# Side-chain changes in a minibinder against a Bacteroidota SCP domain-containing protein

The target was an SCP domain-containing protein from Bacteroidota, with this sequence: MNRFLQACLCIFLFITSCEKNSEVQSENLQPTPASVGLNSELVLKLVNEKRSAGCNCGTTAMPPVAALKWNNLLAAAALAHSKDMDANNYFSHTSPDGRNAGDRITAAGYKWMAYGENIAAGQPTEQAVFDAWINSEGHCKNIMSAGFNELGAAKAGKYWTQEFGRQ

The starting design was a 70-residue minibinder: QNKKGLKFFIKDKDGNPYFLDLDGSPTPTLYKLYKQSTNPKNRKFFKELIDFYELVKRLSKDESYKKYKQ

Backbone model:
């Protein structure tokens, strides 16, 4: 009778690290734009760094506020508006069909309690458009508002749109 | 002056949108919404906004307030 002593005490804790690229997780069943024409991570980072630090919006002192979370429905509304502005050569918060940002966000499926919108045209980079907005009192106040907890943004052609929300 | 500026709307309990003027004082409108709301989540949200904009007003009057520069 052969005794096989297999002394193979290899505790191989091969725990497959679930390091997935989780660039998607706003809401599982929500549409996700494949491209929003900008670096969404950078846009969110710039906004949240300022929100974390506080900011003077013109003469208005805006204290630190909680970070925003990315929302794909807000991003879809932002993309649709930037595309519409590009296709129809206009620059306005009001679409030619008479809809405002709230109507567009609702059409994207976002059930808002509060919203805000920033638009810009012609800035070449995320940093450049962020700088333009933060140095504009009204746009800065949107970025720094405690009324929002979510953000989506997009660029099409020369047109940048930020949609801020709270459900 | 700046047409690409601020848009900020809040729904009341009946779903009607309110324009909130962030350049003025939004607090009277927020107090109205707070008093009308019976939903605990909405009441908490309106109270947090009231407290926030009162803080903004106080900080903006304080001559020693310079720490939020670019």
């Amino acid at each position: 009778m052969n005794r096989f002593l297999q002394a193979c005490l290899c505790i191989f804790l091969f725990i497959t690290s679930c390091e997935k690229n989780s660039e998607v997780q706003s809401e599982n069943l929500q549409p996700t734009p494949a491209s929003v024409g900008l670096n969404s991570e950078l846009v969110l980072k710039l906004v949240n760094e300022k929100r974390s630090a506080g900011c003077n919006c013109g003469t208005t002192a805006m204290p630190p506020v909680a970070a925003l979370k990315w929302n794909n429905l807000l991003a879809a509304a932002a993309l649709a508006h930037s595309k519409d502005m590009d296709a129809n050569n206009y620059f306005s918060h009001t679409s030619p069909d008479g809809r405002n940002a709230g109507d567009r966000i609702t059409a994207a499926g976002y059930k808002w309690m509060a919203y805000g919108e920033n638009i810009a045209a012609g800035q070449p980079t995320e940093q450049a458009v962020f700088d333009a907005w933060i140095n504009s009192e009204g746009h800065c106040k949107n970025i720094m508002s405690a009324g929002f907890n979510e953000l989506g943004a997009a660029k099409a052609g020369k047109y940048w749109t930020q949609e801020f929300g709270r459900q | 002056q700046n047409k690409k500026g601020l848009k900020f709307f809040i729904k009341d309990k009946d779903g009607n949108p309110y324009f909130l003027d962030l350049d003025g004082s939004p607090t009277p409108t927020l107090y109205k919404l707070y008093k009308q709301s019976t939903n605990p989540k909405n009441r908490k949200f309106f109270k947090e906004l009231i407290d926030f904009y009162e803080l903004v007003k106080r900080l903006s009057k304080d001559e020693s307030y310079k720490k939020y520069k670019q």

The binder's first strand paired with the target strand carrying M113 and Y115. Its second helix ran across the target from M113 past A146 and G147 to P63, and its third helix lay beside target N56. All structures and binding effects described here were inferred by computation, not observed in experiments.

Each candidate added one mutation to the current lead, the best design up to that point.

## D to N at position 14

Binder D14 sat in a loop with no lasting target contact. With N, predicted binding was unchanged, and the starting design remained the lead. The neutral amide made no steady contact either, suggesting that this charge mattered little.

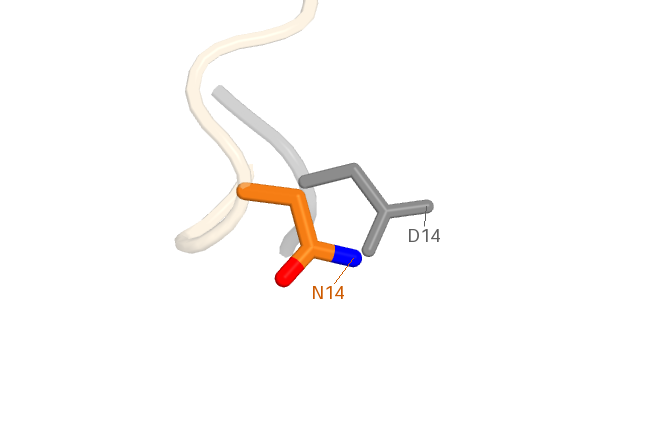
D to N at position 14, with the old side chain gray and the new one orange; target residues, blue in other close-ups, are too distant to appear. Each close-up shows one of several predicted models, with close polar atoms joined by dashes; some don't hold up in repeat predictions, and the text doesn't count them.

## F to M at position 8

In the first strand, F8 rested against target G147 and F148. Mutation to M left predicted affinity about level and was not kept. M8 touched the same residues, so a flexible hydrophobic chain could apparently replace the ring.

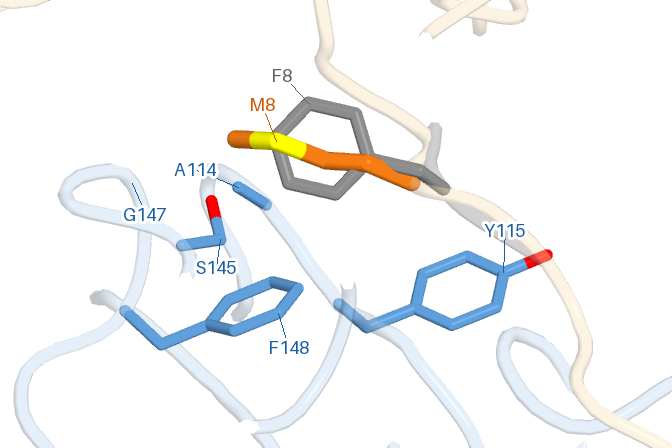
F to M at position 8, near target Y115, G147 and F148.

## K to L at position 69

K69, in the third helix, only grazed target N56. Predicted affinity rose with L, and this candidate became the current lead. L69 nestled against target G54, C55, N56 and A61, while binder Y68 gave up G54 and C55. The backbone of binder K66 also gained a hydrogen bond to target N56. A compact nonpolar side chain probably suited this uncharged patch better than lysine did.

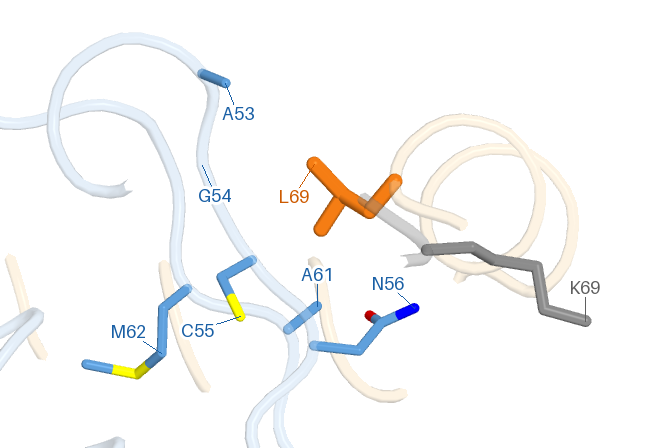
K to L at position 69, with target G54, C55, N56 and A61.

## L to Y at position 59

L59, in the second helix, leaned on target P63. Changing it to Y was predicted to impair binding, so L stayed. Y59 reached target A61 as well as P63, and contacts shifted at the binder's N-terminus. The larger, more polar ring may have fitted less comfortably despite its added reach.

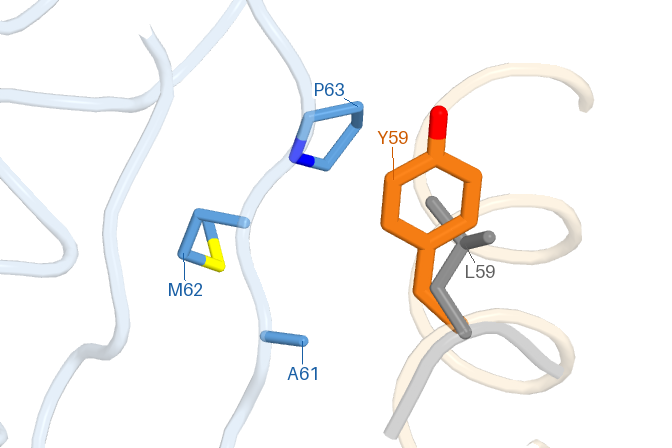
L to Y at position 59, beside target A61, M62 and P63.

## G to F at position 5

The backbone of loop residue G5 formed a hydrogen bond with target H139 in the current lead. With F here, predicted binding was far weaker, and the mutation was dropped. The candidate could not be placed reliably on the target. The loop may have needed glycine's small size or backbone freedom.

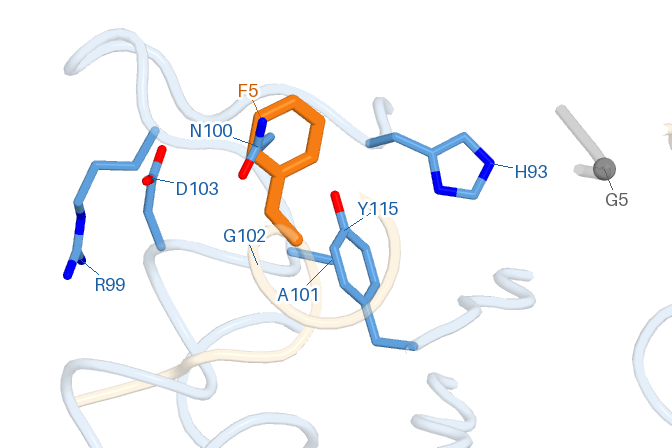
G to F at position 5, overlaid on the earlier design's pose near target H93, A101, G102 and Y115.

## L to E at position 59

This candidate replaced L59, the helix residue against target P63, with E. Predicted affinity fell, and the lead kept L. E59 lost P63 and merely brushed target A61. Together with the Y result, this suggested a preference for a medium-sized nonpolar group against the proline ring.

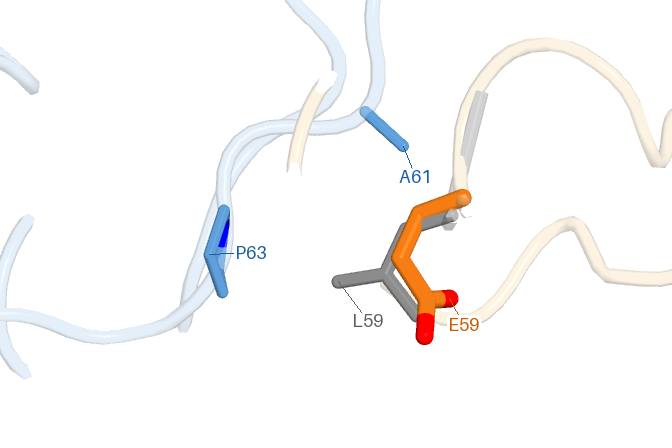
L to E at position 59, with target A61 and P63.

## F to Q at position 45

From the second helix, F45 contacted target M113, A114, G147 and R166. Mutation to Q sharply reduced predicted binding and was discarded. No dependable bound arrangement emerged. A smaller, polar amide probably could not replace the ring's broad hydrophobic surface.

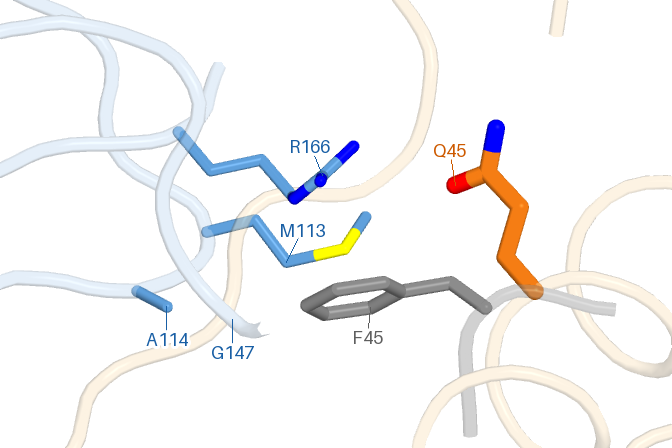
F to Q at position 45, superimposed on the earlier design's pose among target M113, A114, G147 and R166.

## L to Y at position 6

In the current lead, strand residue L6 made only glancing contact with target H93, G138 and N142. Y was predicted to improve binding and joined L69 in the lead. Y6 settled against G138 and N142, so its longer, flat side chain likely reached the target helix more fully.

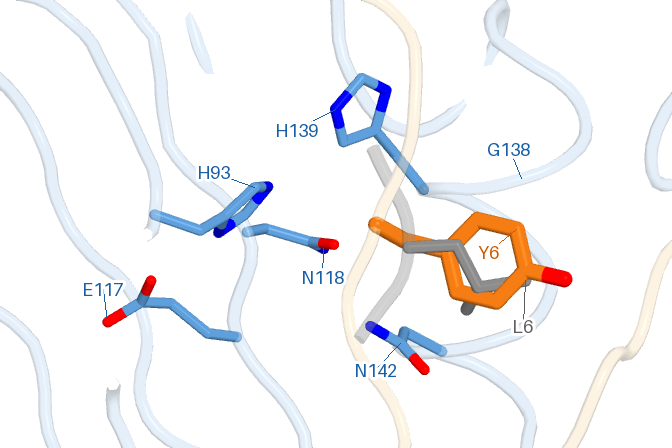
L to Y at position 6, near target H93, G138, H139 and N142.

## K to D at position 13

Loop residue K13 had no persistent partner on the target. Predicted binding was stronger with D, which was carried forward alongside Y6 and L69. D13 also lacked a steady contact, although the backbone of binder G5 gained a hydrogen bond to target H93. Altered charge or loop shape may have contributed, but the contacts gave no direct explanation.

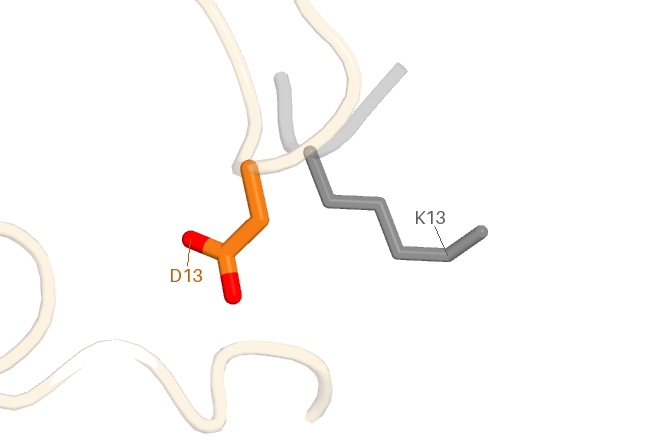
K to D at position 13, with no target residue near enough to draw.

## L to K at position 55

L55 lay against target P63 from the second helix. Substituting K made no appreciable difference to predicted binding, and L was retained. K55 still touched P63, plausibly through the hydrocarbon part of its chain.

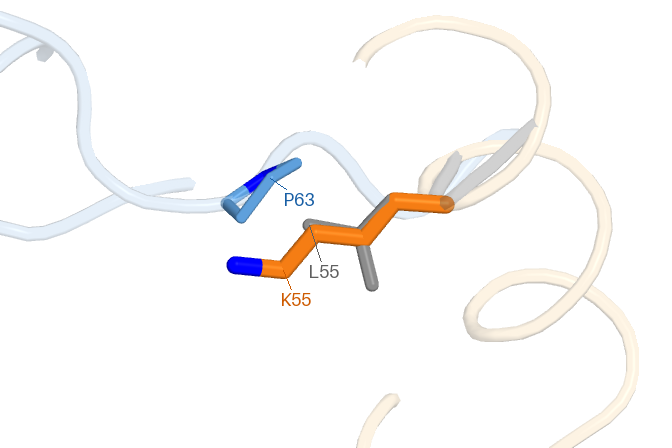
L to K at position 55, next to target P63.

## K to Y at position 66

K66, in the third helix, bonded to target N56 through its backbone. Predicted affinity held steady with Y, leaving the lead as it was. Y66 preserved that hydrogen bond, contacted target N56 and T59, and added a hydrogen bond to the target's G58 backbone. These extra contacts may have been too exposed to water to contribute much.

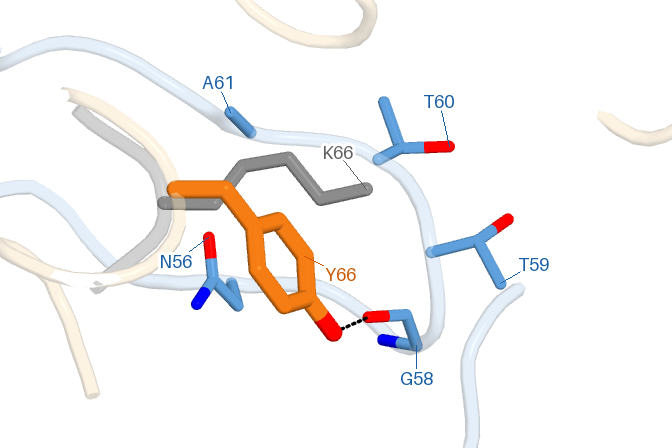
K to Y at position 66, with target N56, G58 and T59.

## K to H at position 41

K41, in the second helix, scarcely reached target Q167. With H, predicted binding was essentially the same, and the mutation was set aside. H41 had no stable target contact, implying that the original touch had been dispensable.

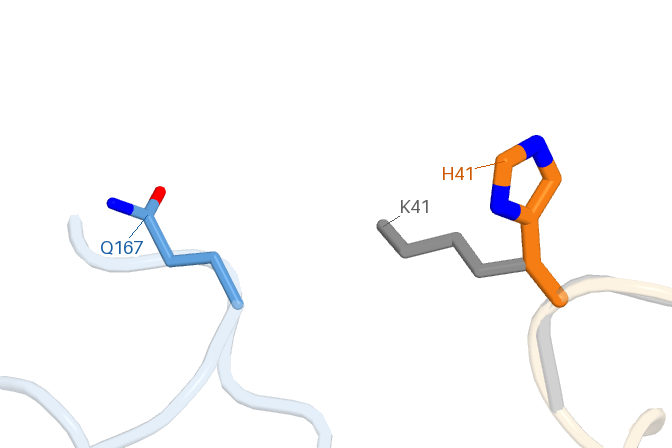
K to H at position 41, near target Q167.

## F to K at position 8

Strand residue F8, lying against target F148 in the current lead, was changed to K. Predicted affinity fell steeply, so F remained. K8 still touched F148, but binder F9, L22 and N42 lost their packing against target W112, K141 and M113, respectively. Since M had been tolerated, the likely problem was a charge in a hydrophobic site, more than loss of the ring.

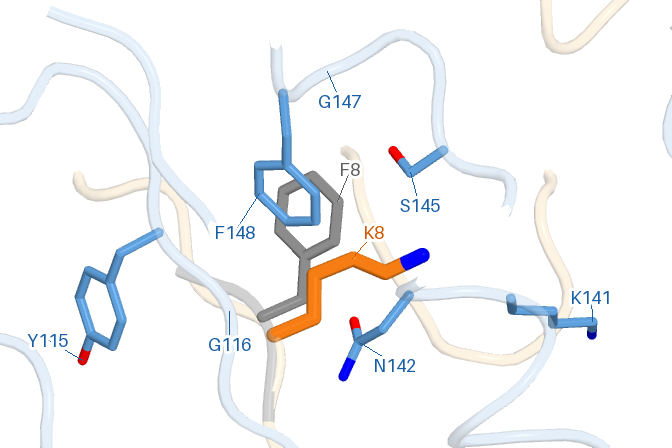
F to K at position 8, among target Y115, K141, N142 and F148.

## F to M at position 9

F9 touched target W112 and Y115 and paired its backbone with that of Y115. The M candidate had similar predicted affinity and did not replace the lead. M9 preserved all these interactions, suggesting that an aromatic ring was optional at this strand position.

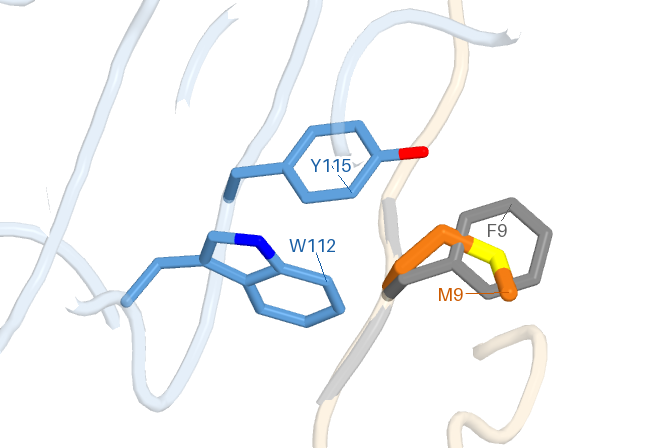
F to M at position 9, beside target W112 and Y115.

## I to L at position 10

I10 sat against target A114 in the paired strands. Exchanging it for L left predicted binding unchanged, and I stayed. L10 also met A114, which apparently accepted either branching pattern.

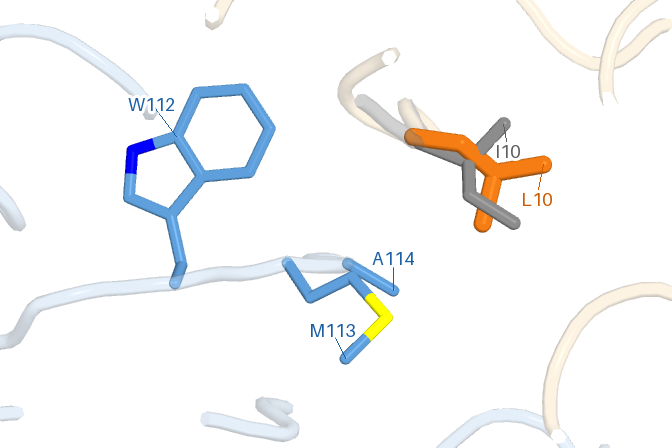
I to L at position 10, with target W112, M113 and A114.

## V to I at position 56

V56, in the second helix, contacted target M62. I was predicted to bind about as well and was not adopted. Its extra carbon extended the contact to target P63, but perhaps covered too little new surface to matter.

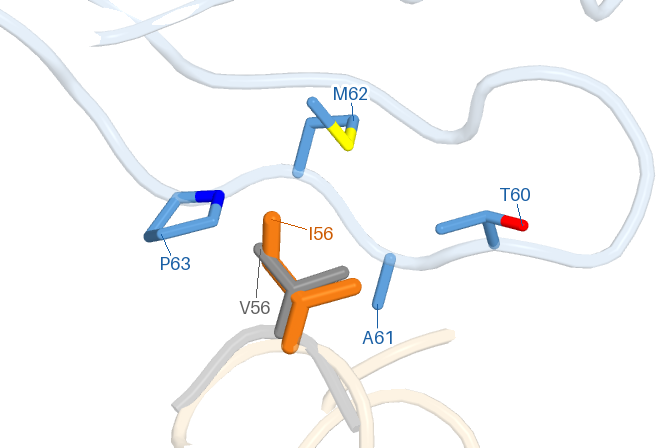
V to I at position 56, near target M62 and P63.

## K to R at position 66

K66, with its backbone hydrogen bond to target N56, was changed to R. Predicted binding stayed comparable, and the lead retained K. R66 kept the bond and also touched target T59. The similar results for K, Y and R suggested that this position contributed mainly through its backbone.

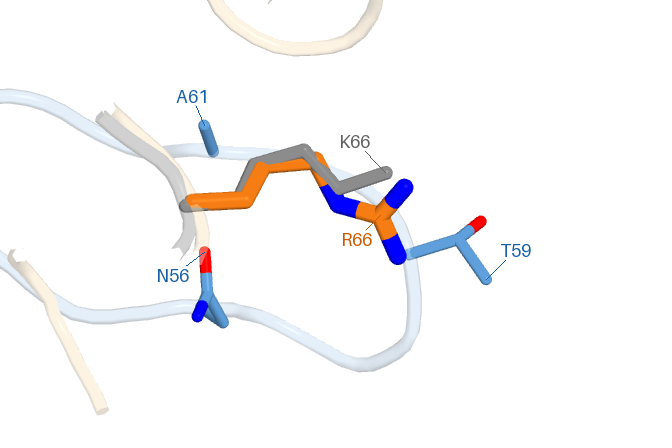
K to R at position 66, with target N56, T59 and A61.

## The resulting design

The best design combined K to L at position 69, L to Y at position 6 and K to D at position 13: QNKKGYKFFIKDDDGNPYFLDLDGSPTPTLYKLYKQSTNPKNRKFFKELIDFYELVKRLSKDESYKKYLQ

Its predicted binding was far stronger than that of the starting design, and its interface was modelled with confidence. In this complex, binder Y6 lay against target G138 and H139.

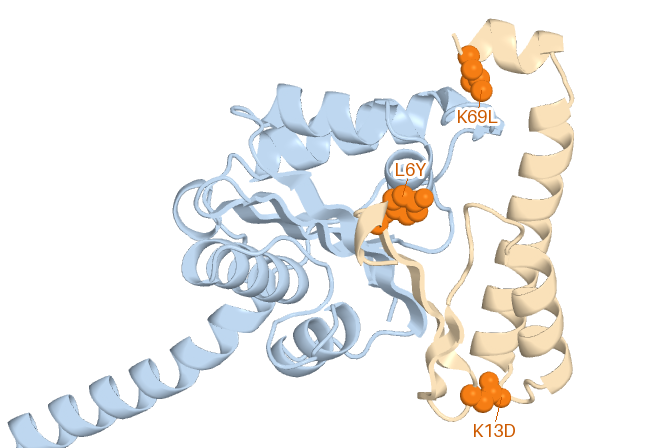
The whole final complex, with the target pale blue, the binder pale orange and side chains that differ from the start as orange spheres.

## What this target wants from a binder

The predictions favored a binder strand paired through its backbone with target M113, Y115 and E117, supported by hydrophobic packing from the helices. In and around that strand, they preferred glycine to a bulky ring at binder position 5, Y to L at position 6, and a nonpolar F or M at position 8 against target F148. Positions 9 and 10 accepted the hydrophobic alternatives tried.

On the binder's helices, they favored aromatic F45 over target M113 and G147, medium-sized nonpolar L59 against target P63, and L69 on the patch around target C55. Away from the interface, D was preferred to K at position 13, for unclear reasons.

The changes to avoid, by these predictions, were bulk at position 5, positive charge at 8, a polar amide at 45, and an acid or large ring at 59. Added contacts alone, as at positions 56 and 66, were not enough to raise predicted affinity.